# Nanobody design against a Clostridiales nucleotidyltransferase domain-containing protein

Target, the nucleotidyltransferase domain-containing protein from Clostridiales bacterium: MMQCSCAKLLLEGGTCMPTVEAIRDAVNSLKSAYALRKVDIFGSYAEGRATPQSDLDLLVEFEKTGVSLIRLNALKYALEDALGLPVDIVHAPLPADSMIRPEKVVRVL

Starting nanobody, numbered sequentially along the chain: DVQLQESGGGLVQAGGSLRLSCAASGSTSSIFTMGWWRQAPGKEREFVARINYRGSIRLADSVKGRFTISIDSAENTLALQMNRLKPEDTAVYYCFAGNGLVYWGQGTQVTVSS

Predicted structure:
């Protein structure tokens, strides 16, 4: 079975995407620093339709409310440093009137 | 585990150039991204540049047009070409690599004199 390979520093694979396990590793490594309570993948990665051009969509619940925009951006960039792709963070729990209605989620934290 | 070793730092006059290199070893087959951060004395670490598995490059605004990030496939290393250096570029430059976890090198000093 062909593995996703970024050998020889990133360019050999052509179709290399982070796995759910790599996403889980990244999220768990940042749990304490960002006070993460619960993190779900949604969107194309959760639905099995992600391509190498897909962004990663995450629903994130924090231990505390009122997380600053600066801290949210820091988390986004920390995940991008770990995974190499753009990450979209959506605060959970979703409000009742949210336009976001994920049909499937994959829990990573 | 991934091990990173930077080289190429040094002292240079303003307007000059340096080329930093970062060699990766260990479990390198799953690296999704590599790049550089820097830290000047008394300041927080600052993002400089990264390249990802798709060949997409991001540069900090402060270095756009002056720095170029690339992968040297012949040497199997990450490179940062730094041109038109300014005193404010003085910092320790750290290579990083991400495979889900983030690994850091020990850093290399870049000093730009006026």

All structures and effects on binding described here are computed, not measured.

## Trial 1: S29D, Y53F, G100F

With S29D, Y53F and G100F, predicted affinity falls sharply from that of the starting design, the current parent. The variant cannot be placed reliably on the target. In the parent, binder S29 has no steady contact, Y53 lies against target C16, M17 and P18, and the G100 backbone hydrogen-bonds to those of target A26 and A82. Phenylalanine may crowd that close approach, but the mutations cannot be separated.

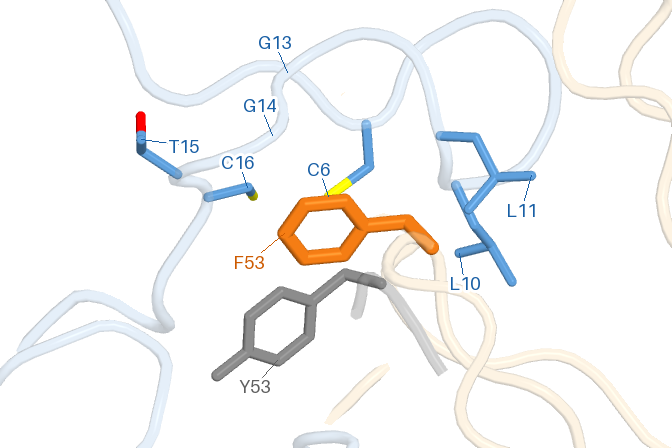
Y53F overlaid on the parent's pose near target L10, L11 and C16, with the old side chain gray, the new one orange and target residues blue. Dashes in these pictures mark polar contacts in a single prediction; the text counts only contacts that most of the models share.

## Trial 2: T28I, Y53F, S56R

T28I, Y53F and S56R leave predicted affinity about level. Binder F53 keeps the tyrosine's contacts, I28 newly grazes target A7 and L11, and position 56 still has no steady partner. Binder R50 gains a salt bridge to target D81, while binder I31 loses target L10. The parent stays.

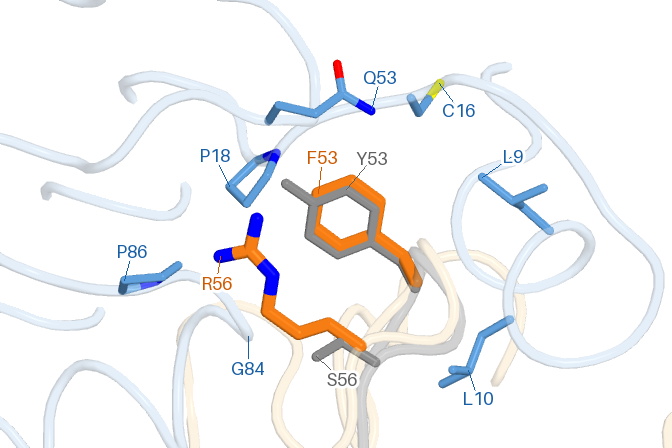
Y53F and S56R, shown with target C16, P18, Q53 and G84.

## Trial 3: G98Y

The G98Y variant is expected to be a much weaker binder. In the parent, this CDR3 glycine sits just within reach of target D81 and A82; with tyrosine, no dependable binding mode emerges. The ring probably lacks room, or the loop needs a conformation that favors glycine.

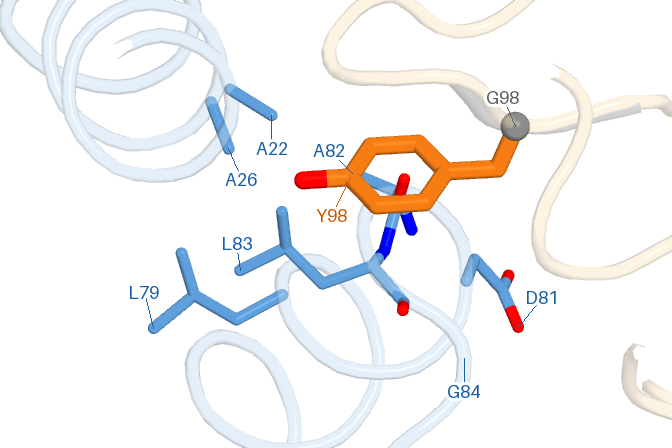
G98Y overlaid on the parent's pose beside target D81, A82 and L83.

## Trial 4: G98K

Predicted affinity also falls steeply with G98K. Lysine could in principle pair with nearby target D81, yet the model again finds no convincing arrangement. That a flexible cation fares like an aromatic ring suggests a constraint of space or backbone shape.

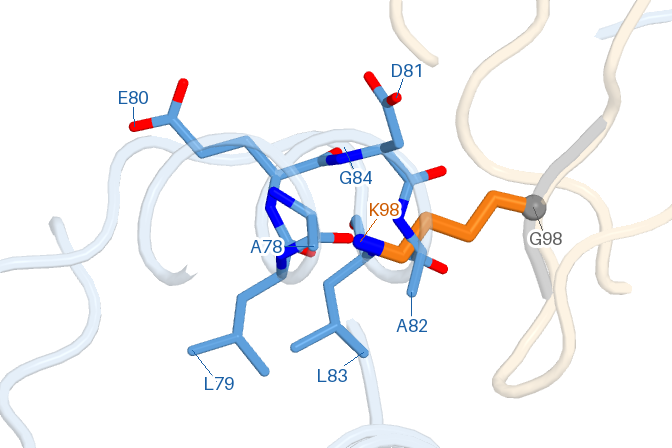
G98K overlaid on the parent's pose near target E80, D81 and A82.

## Trial 5: T28I

T28I alone raises predicted affinity and becomes the parent. In CDR1, threonine has no steady contact, whereas isoleucine rests against target L10, a plausible hydrophobic gain. As in trial 2, binder I31 gives up its packing with target L10 and binder R50 bridges to target D81. The level result there suggests that Y53F, S56R or both offset the benefit.

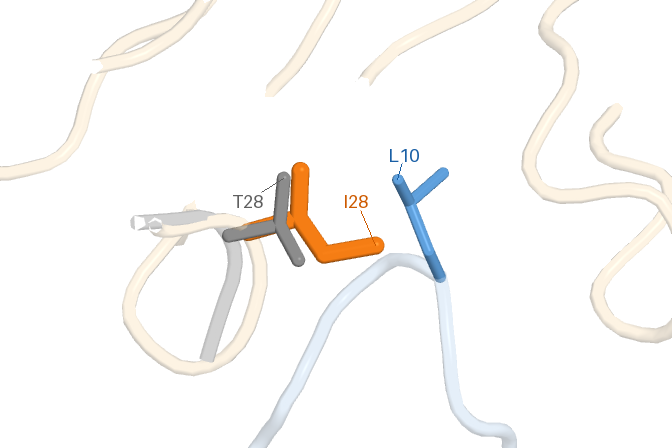
T28I with target L10.

## Trial 6: M34Y, G98I, G100D

Combining M34Y, G98I and G100D makes predicted affinity fall far below the parent's. The interface becomes too uncertain to read. Binder M34 normally meets target L9 and L10, while both glycines lie beside target A82. Replacing G98 could be enough, given trials 3 and 4, though the other mutations may contribute.

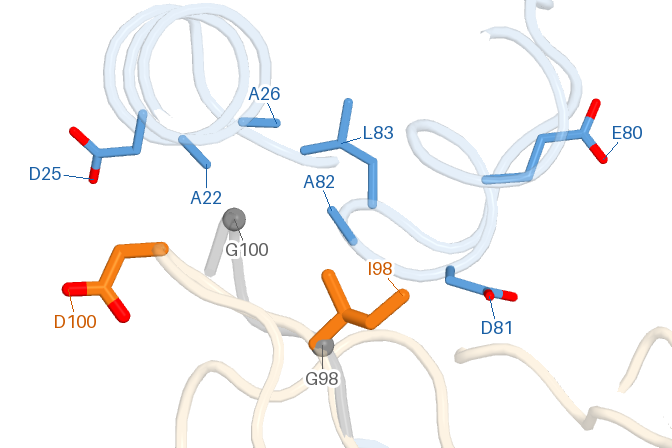
G100D and G98I overlaid on the parent's pose near target D25, A26, D81 and A82.

## Trial 7: Y53F, L101T, V102A

A far weaker binder is expected from Y53F, L101T and V102A, and its placement is unresolved. In this parent, binder Y53 touches target M17, P18, G84 and L85, binder L101 meets target D25, and binder V102 meets target A82. Since trial 2 accommodates F53, shrinking the CDR3 hydrophobes is the likelier cause.

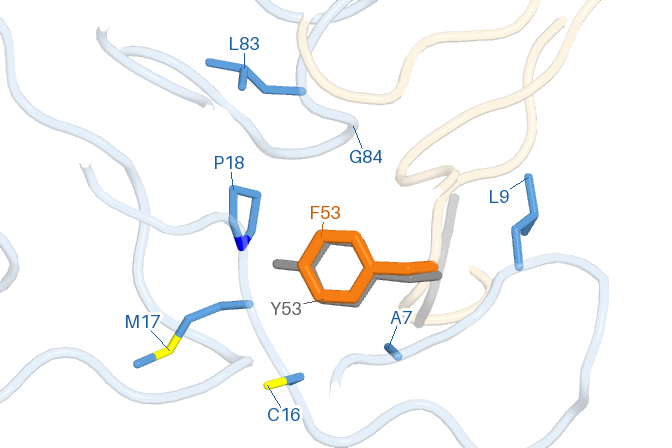
Y53F overlaid on the parent's pose among target M17, P18 and G84.

## Trial 8: F32Y, G100T, V102G

Under F32Y, G100T and V102G, predicted affinity falls heavily. No trustworthy complex results. Binder F32 normally occupies a nonpolar patch of target P18, A22 and L83, where a hydroxyl may be costly to bury. The accompanying mutations add a branched side chain at binder 100 and remove the one touching target A82 at 102, so the cause remains open.

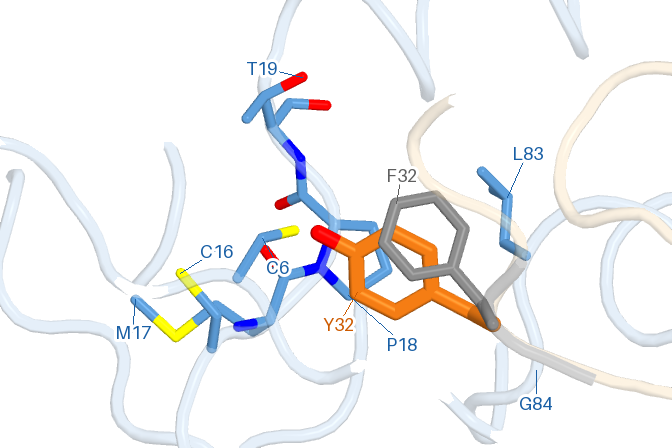
F32Y overlaid on the parent's pose near target M17, P18 and L83.

## Trial 9: I31D, Y53Q, L101D

The variant with I31D, Y53Q and L101D is expected to bind much more weakly, and the model cannot settle its position. The parent's I31 shares a backbone hydrogen bond with target L9. Glutamine removes the ring at binder 53, and aspartate at 101 would face target D25. Lost hydrophobic surface and charge repulsion are both plausible.

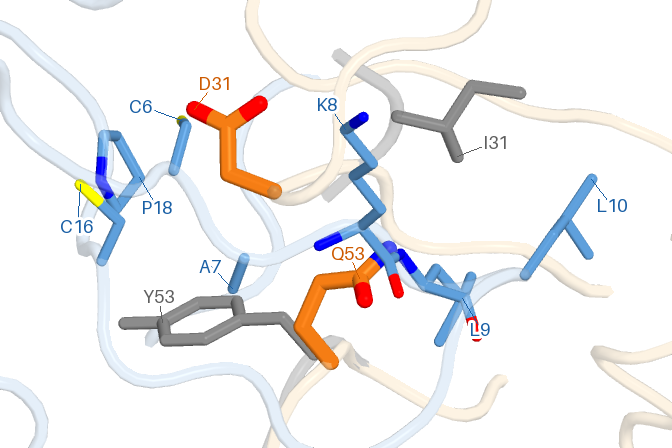
Y53Q and I31D overlaid on the parent's pose near target L9, L10, C16 and P18.

## Trial 10: I28T, Y53F, N99T

I28T, Y53F and N99T bring a large fall in predicted affinity. Binder T28 only brushes target A7, and F53 shifts from target M17 and L85 toward C6 and C16. Binder T99 preserves the backbone hydrogen bond to target A82. Binder M34 loses target L10 and binder R50 its bridge to target D81, although binder R54 gains a bond to the target S54 backbone. Undoing T28I probably explains part of the decline.

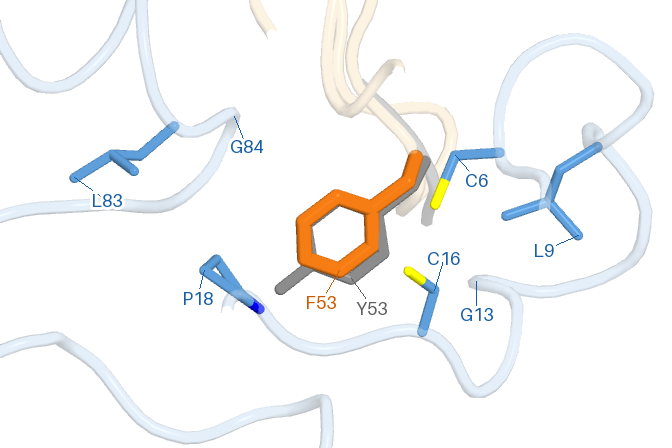
Y53F with target C6, C16, P18 and G84.

## Trial 11: S29I

S29I is expected to be a weaker binder than the parent. The serine lightly contacts target A7 and K8, but isoleucine finds no steady partner. Binder F32 picks up target M17, while binder R50 loses its bridge to target D81. Added hydrophobicity in CDR1 seems to help only where it meets a matching surface.

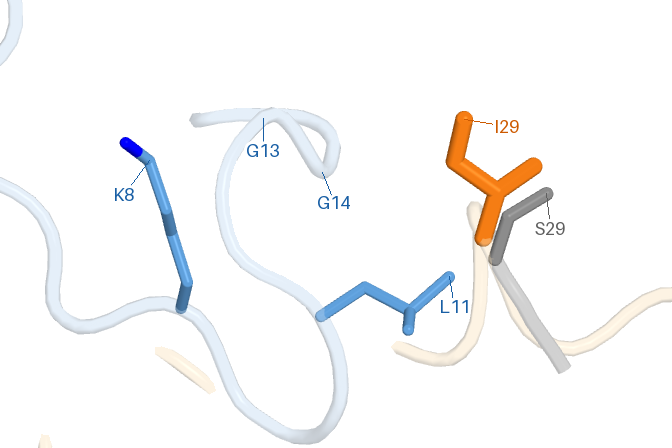
S29I near target K8, L11, G13 and G14.

## Trial 12: L101R

Predicted affinity falls with L101R. Arginine lies against target D25 as leucine does, without forming the salt bridge their charges might suggest. Binder R54 gains a hydrogen bond to the target S54 backbone. The contacts do not explain the decline, though an unpaired charge may carry a desolvation cost.

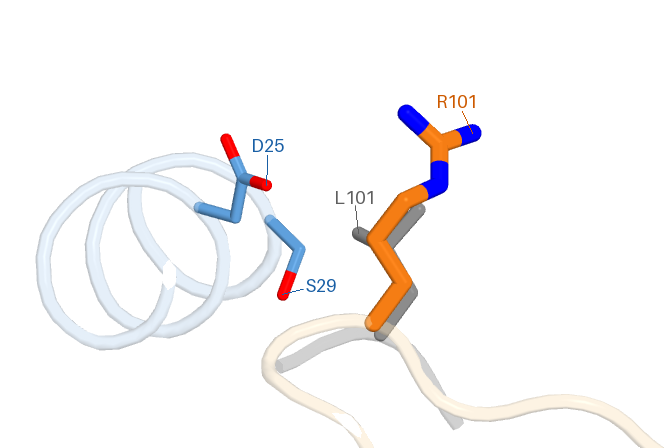
L101R with target D25 and S29.

## Trial 13: M34V, F96T, G100W

Together, M34V, F96T and G100W are expected to give a far weaker binder, whose orientation is left uncertain. The mutations shorten binder M34 beside target L9 and L10, remove the F96 ring from target D81, and put a bulky indole where the binder backbone meets target A26 and A82. Any of these could be responsible.

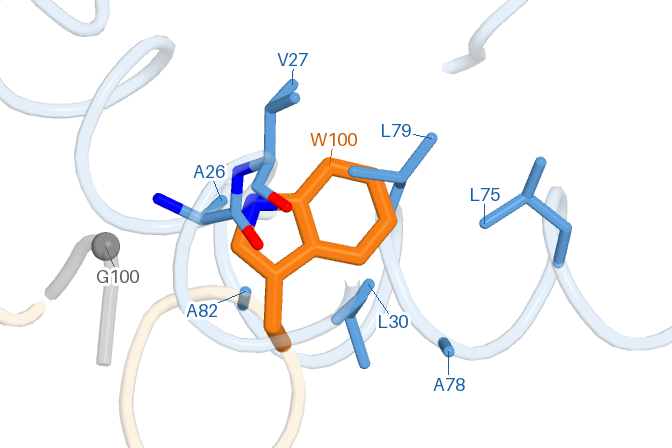
G100W overlaid on the parent's pose near target A26, L79 and A82.

## Trial 14: N52H

N52H alone causes a steep fall in predicted affinity. The parent's CDR2 asparagine nestles against target G84 and hydrogen-bonds to its backbone; the histidine variant has no credible docked structure. Imidazole may be unable to reproduce that bond or supply a substitute.

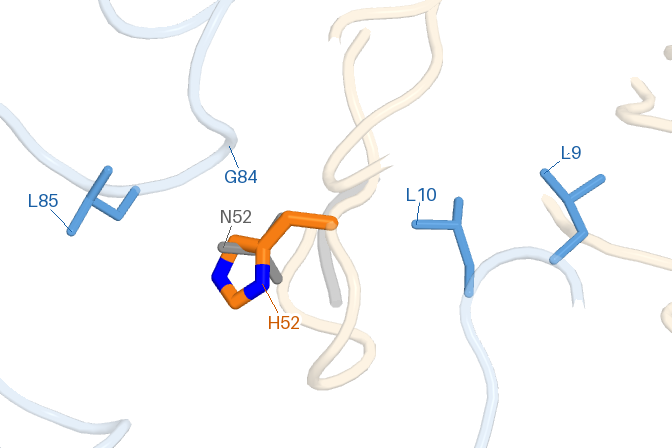
N52H near target G84 and L85.

## Trial 15: R54G

With R54G, the nanobody is expected to be a much weaker binder. Arginine hydrogen-bonds to the backbones of target P52 and Q53 and leans on Q53, whereas glycine holds no steady contact. Binder T33 also loses target D81. New contacts from binder Y53 to target P52 and binder V102 to target D81 apparently cannot replace this CDR2 anchor.

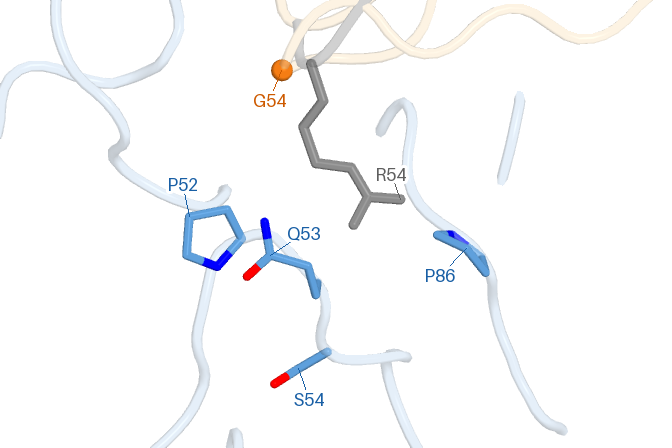
R54G beside target P52, Q53 and S54.

## Trial 16: F32D, G98E, G100A

Predicted affinity falls drastically with F32D, G98E and G100A. No well-defined complex remains. Aspartate at binder 32 would bring charge to the nonpolar patch of target P18, A22 and L83, and glutamate at 98 would approach acidic target D81. With those liabilities present, the result says little about alanine at binder 100.

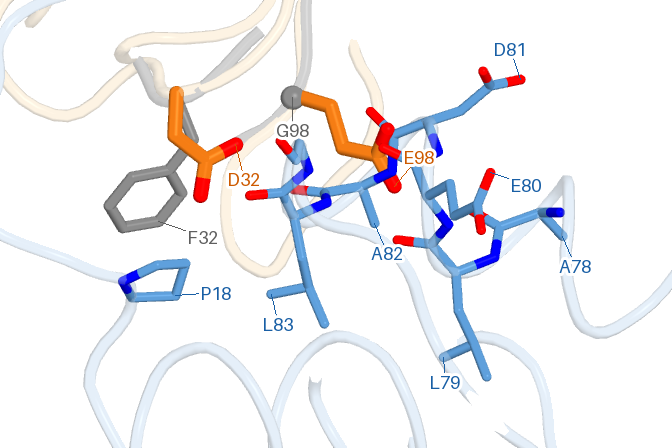
F32D and G98E overlaid on the parent's pose near target P18, D81 and L83.

## Trial 17: T33S, N52Y, N99T

T33S, N52Y and N99T yield what is expected to be a stronger binder, which becomes the parent. Binder S33 trades threonine's packing with target D81 and G84 for a hydrogen bond to the D81 backbone. Binder Y52 gives up asparagine's bond to target G84, but hydrogen-bonds to target E80 and lies along E80, G84 and L85. Binder T99 retains the backbone bond to target A82.

Nearby, binder Y53 gains a backbone hydrogen bond with target G84, and binder R50 and V102 settle against target D81. Tyrosine's reach may provide what histidine could not in trial 14, so ring bulk alone is unlikely to explain that loss. No single mutation can be credited here.

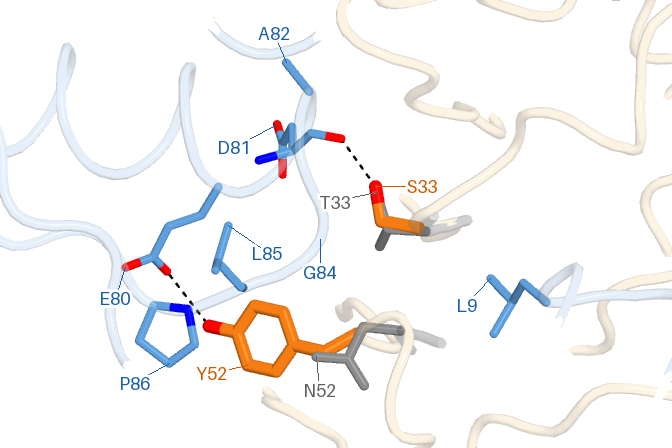
T33S and N52Y with target E80, D81, G84 and L85.

## Trial 18: S33E

S33E makes predicted affinity fall markedly, so the parent stays. Serine hydrogen-bonds to the backbone of target D81, while the glutamate variant cannot be positioned with confidence. It lacks the hydroxyl donor and probably forces a longer, negative side chain against target E80 and D81.

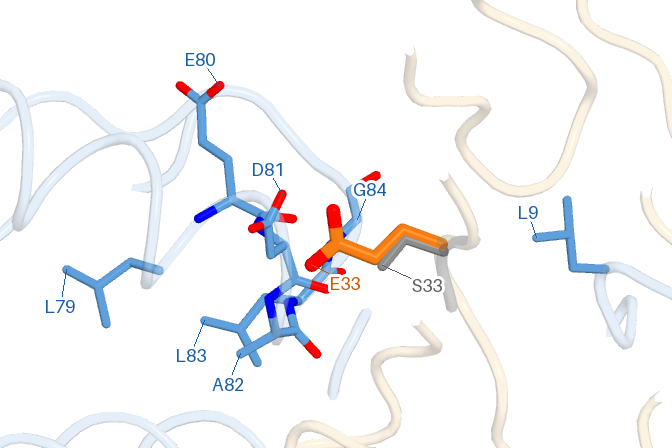
S33E overlaid on the parent's pose near target E80, D81 and G84.

## Final design and what the target wants

The best design comes from trial 17 and carries T28I, T33S, N52Y and N99T. Its interface is modelled confidently, and its predicted affinity is far above that of the start.

Final nanobody: DVQLQESGGGLVQAGGSLRLSCAASGSISSIFSMGWWRQAPGKEREFVARIYYRGSIRLADSVKGRFTISIDSAENTLALQMNRLKPEDTAVYYCFAGTGLVYWGQGTQVTVSS

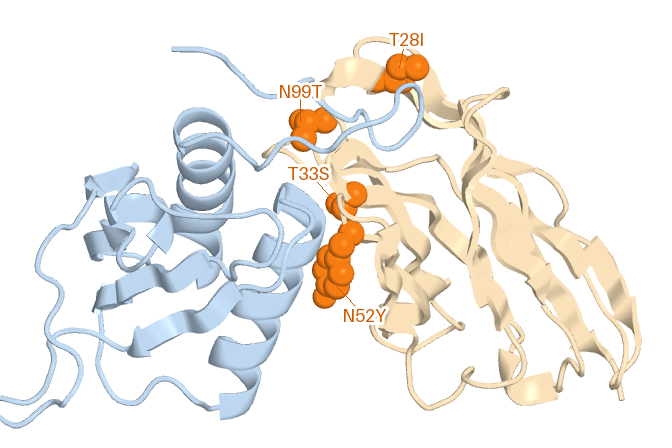
The whole final complex, with the target pale blue, the binder pale orange and side chains that differ from the start as orange spheres.

The predictions favor a close fit around target E80 to L85. Binder R50 forms salt bridges with E80 and D81, supported by hydrogen bonds from binder W37 and Y52. A small hydroxyl side chain suits binder 33, and the binder backbone at 99 and 100 bonds to target A82. Glycine is favored at binder 98, and is the cautious choice at 100, where substitutions come only in combinations.

Around that center, the predictions favor hydrophobic side chains at binder 28, 34 and 71 for target L9 to L11, aromatic rings at 32 and 53 near target P18, leucine at 101 beside target D25, and arginine at 54 against target P52 and Q53. They disfavor bulk at binder 98, glutamate at 33, histidine at 52, isoleucine at 29, arginine at 101 and removal of the side chain at 54.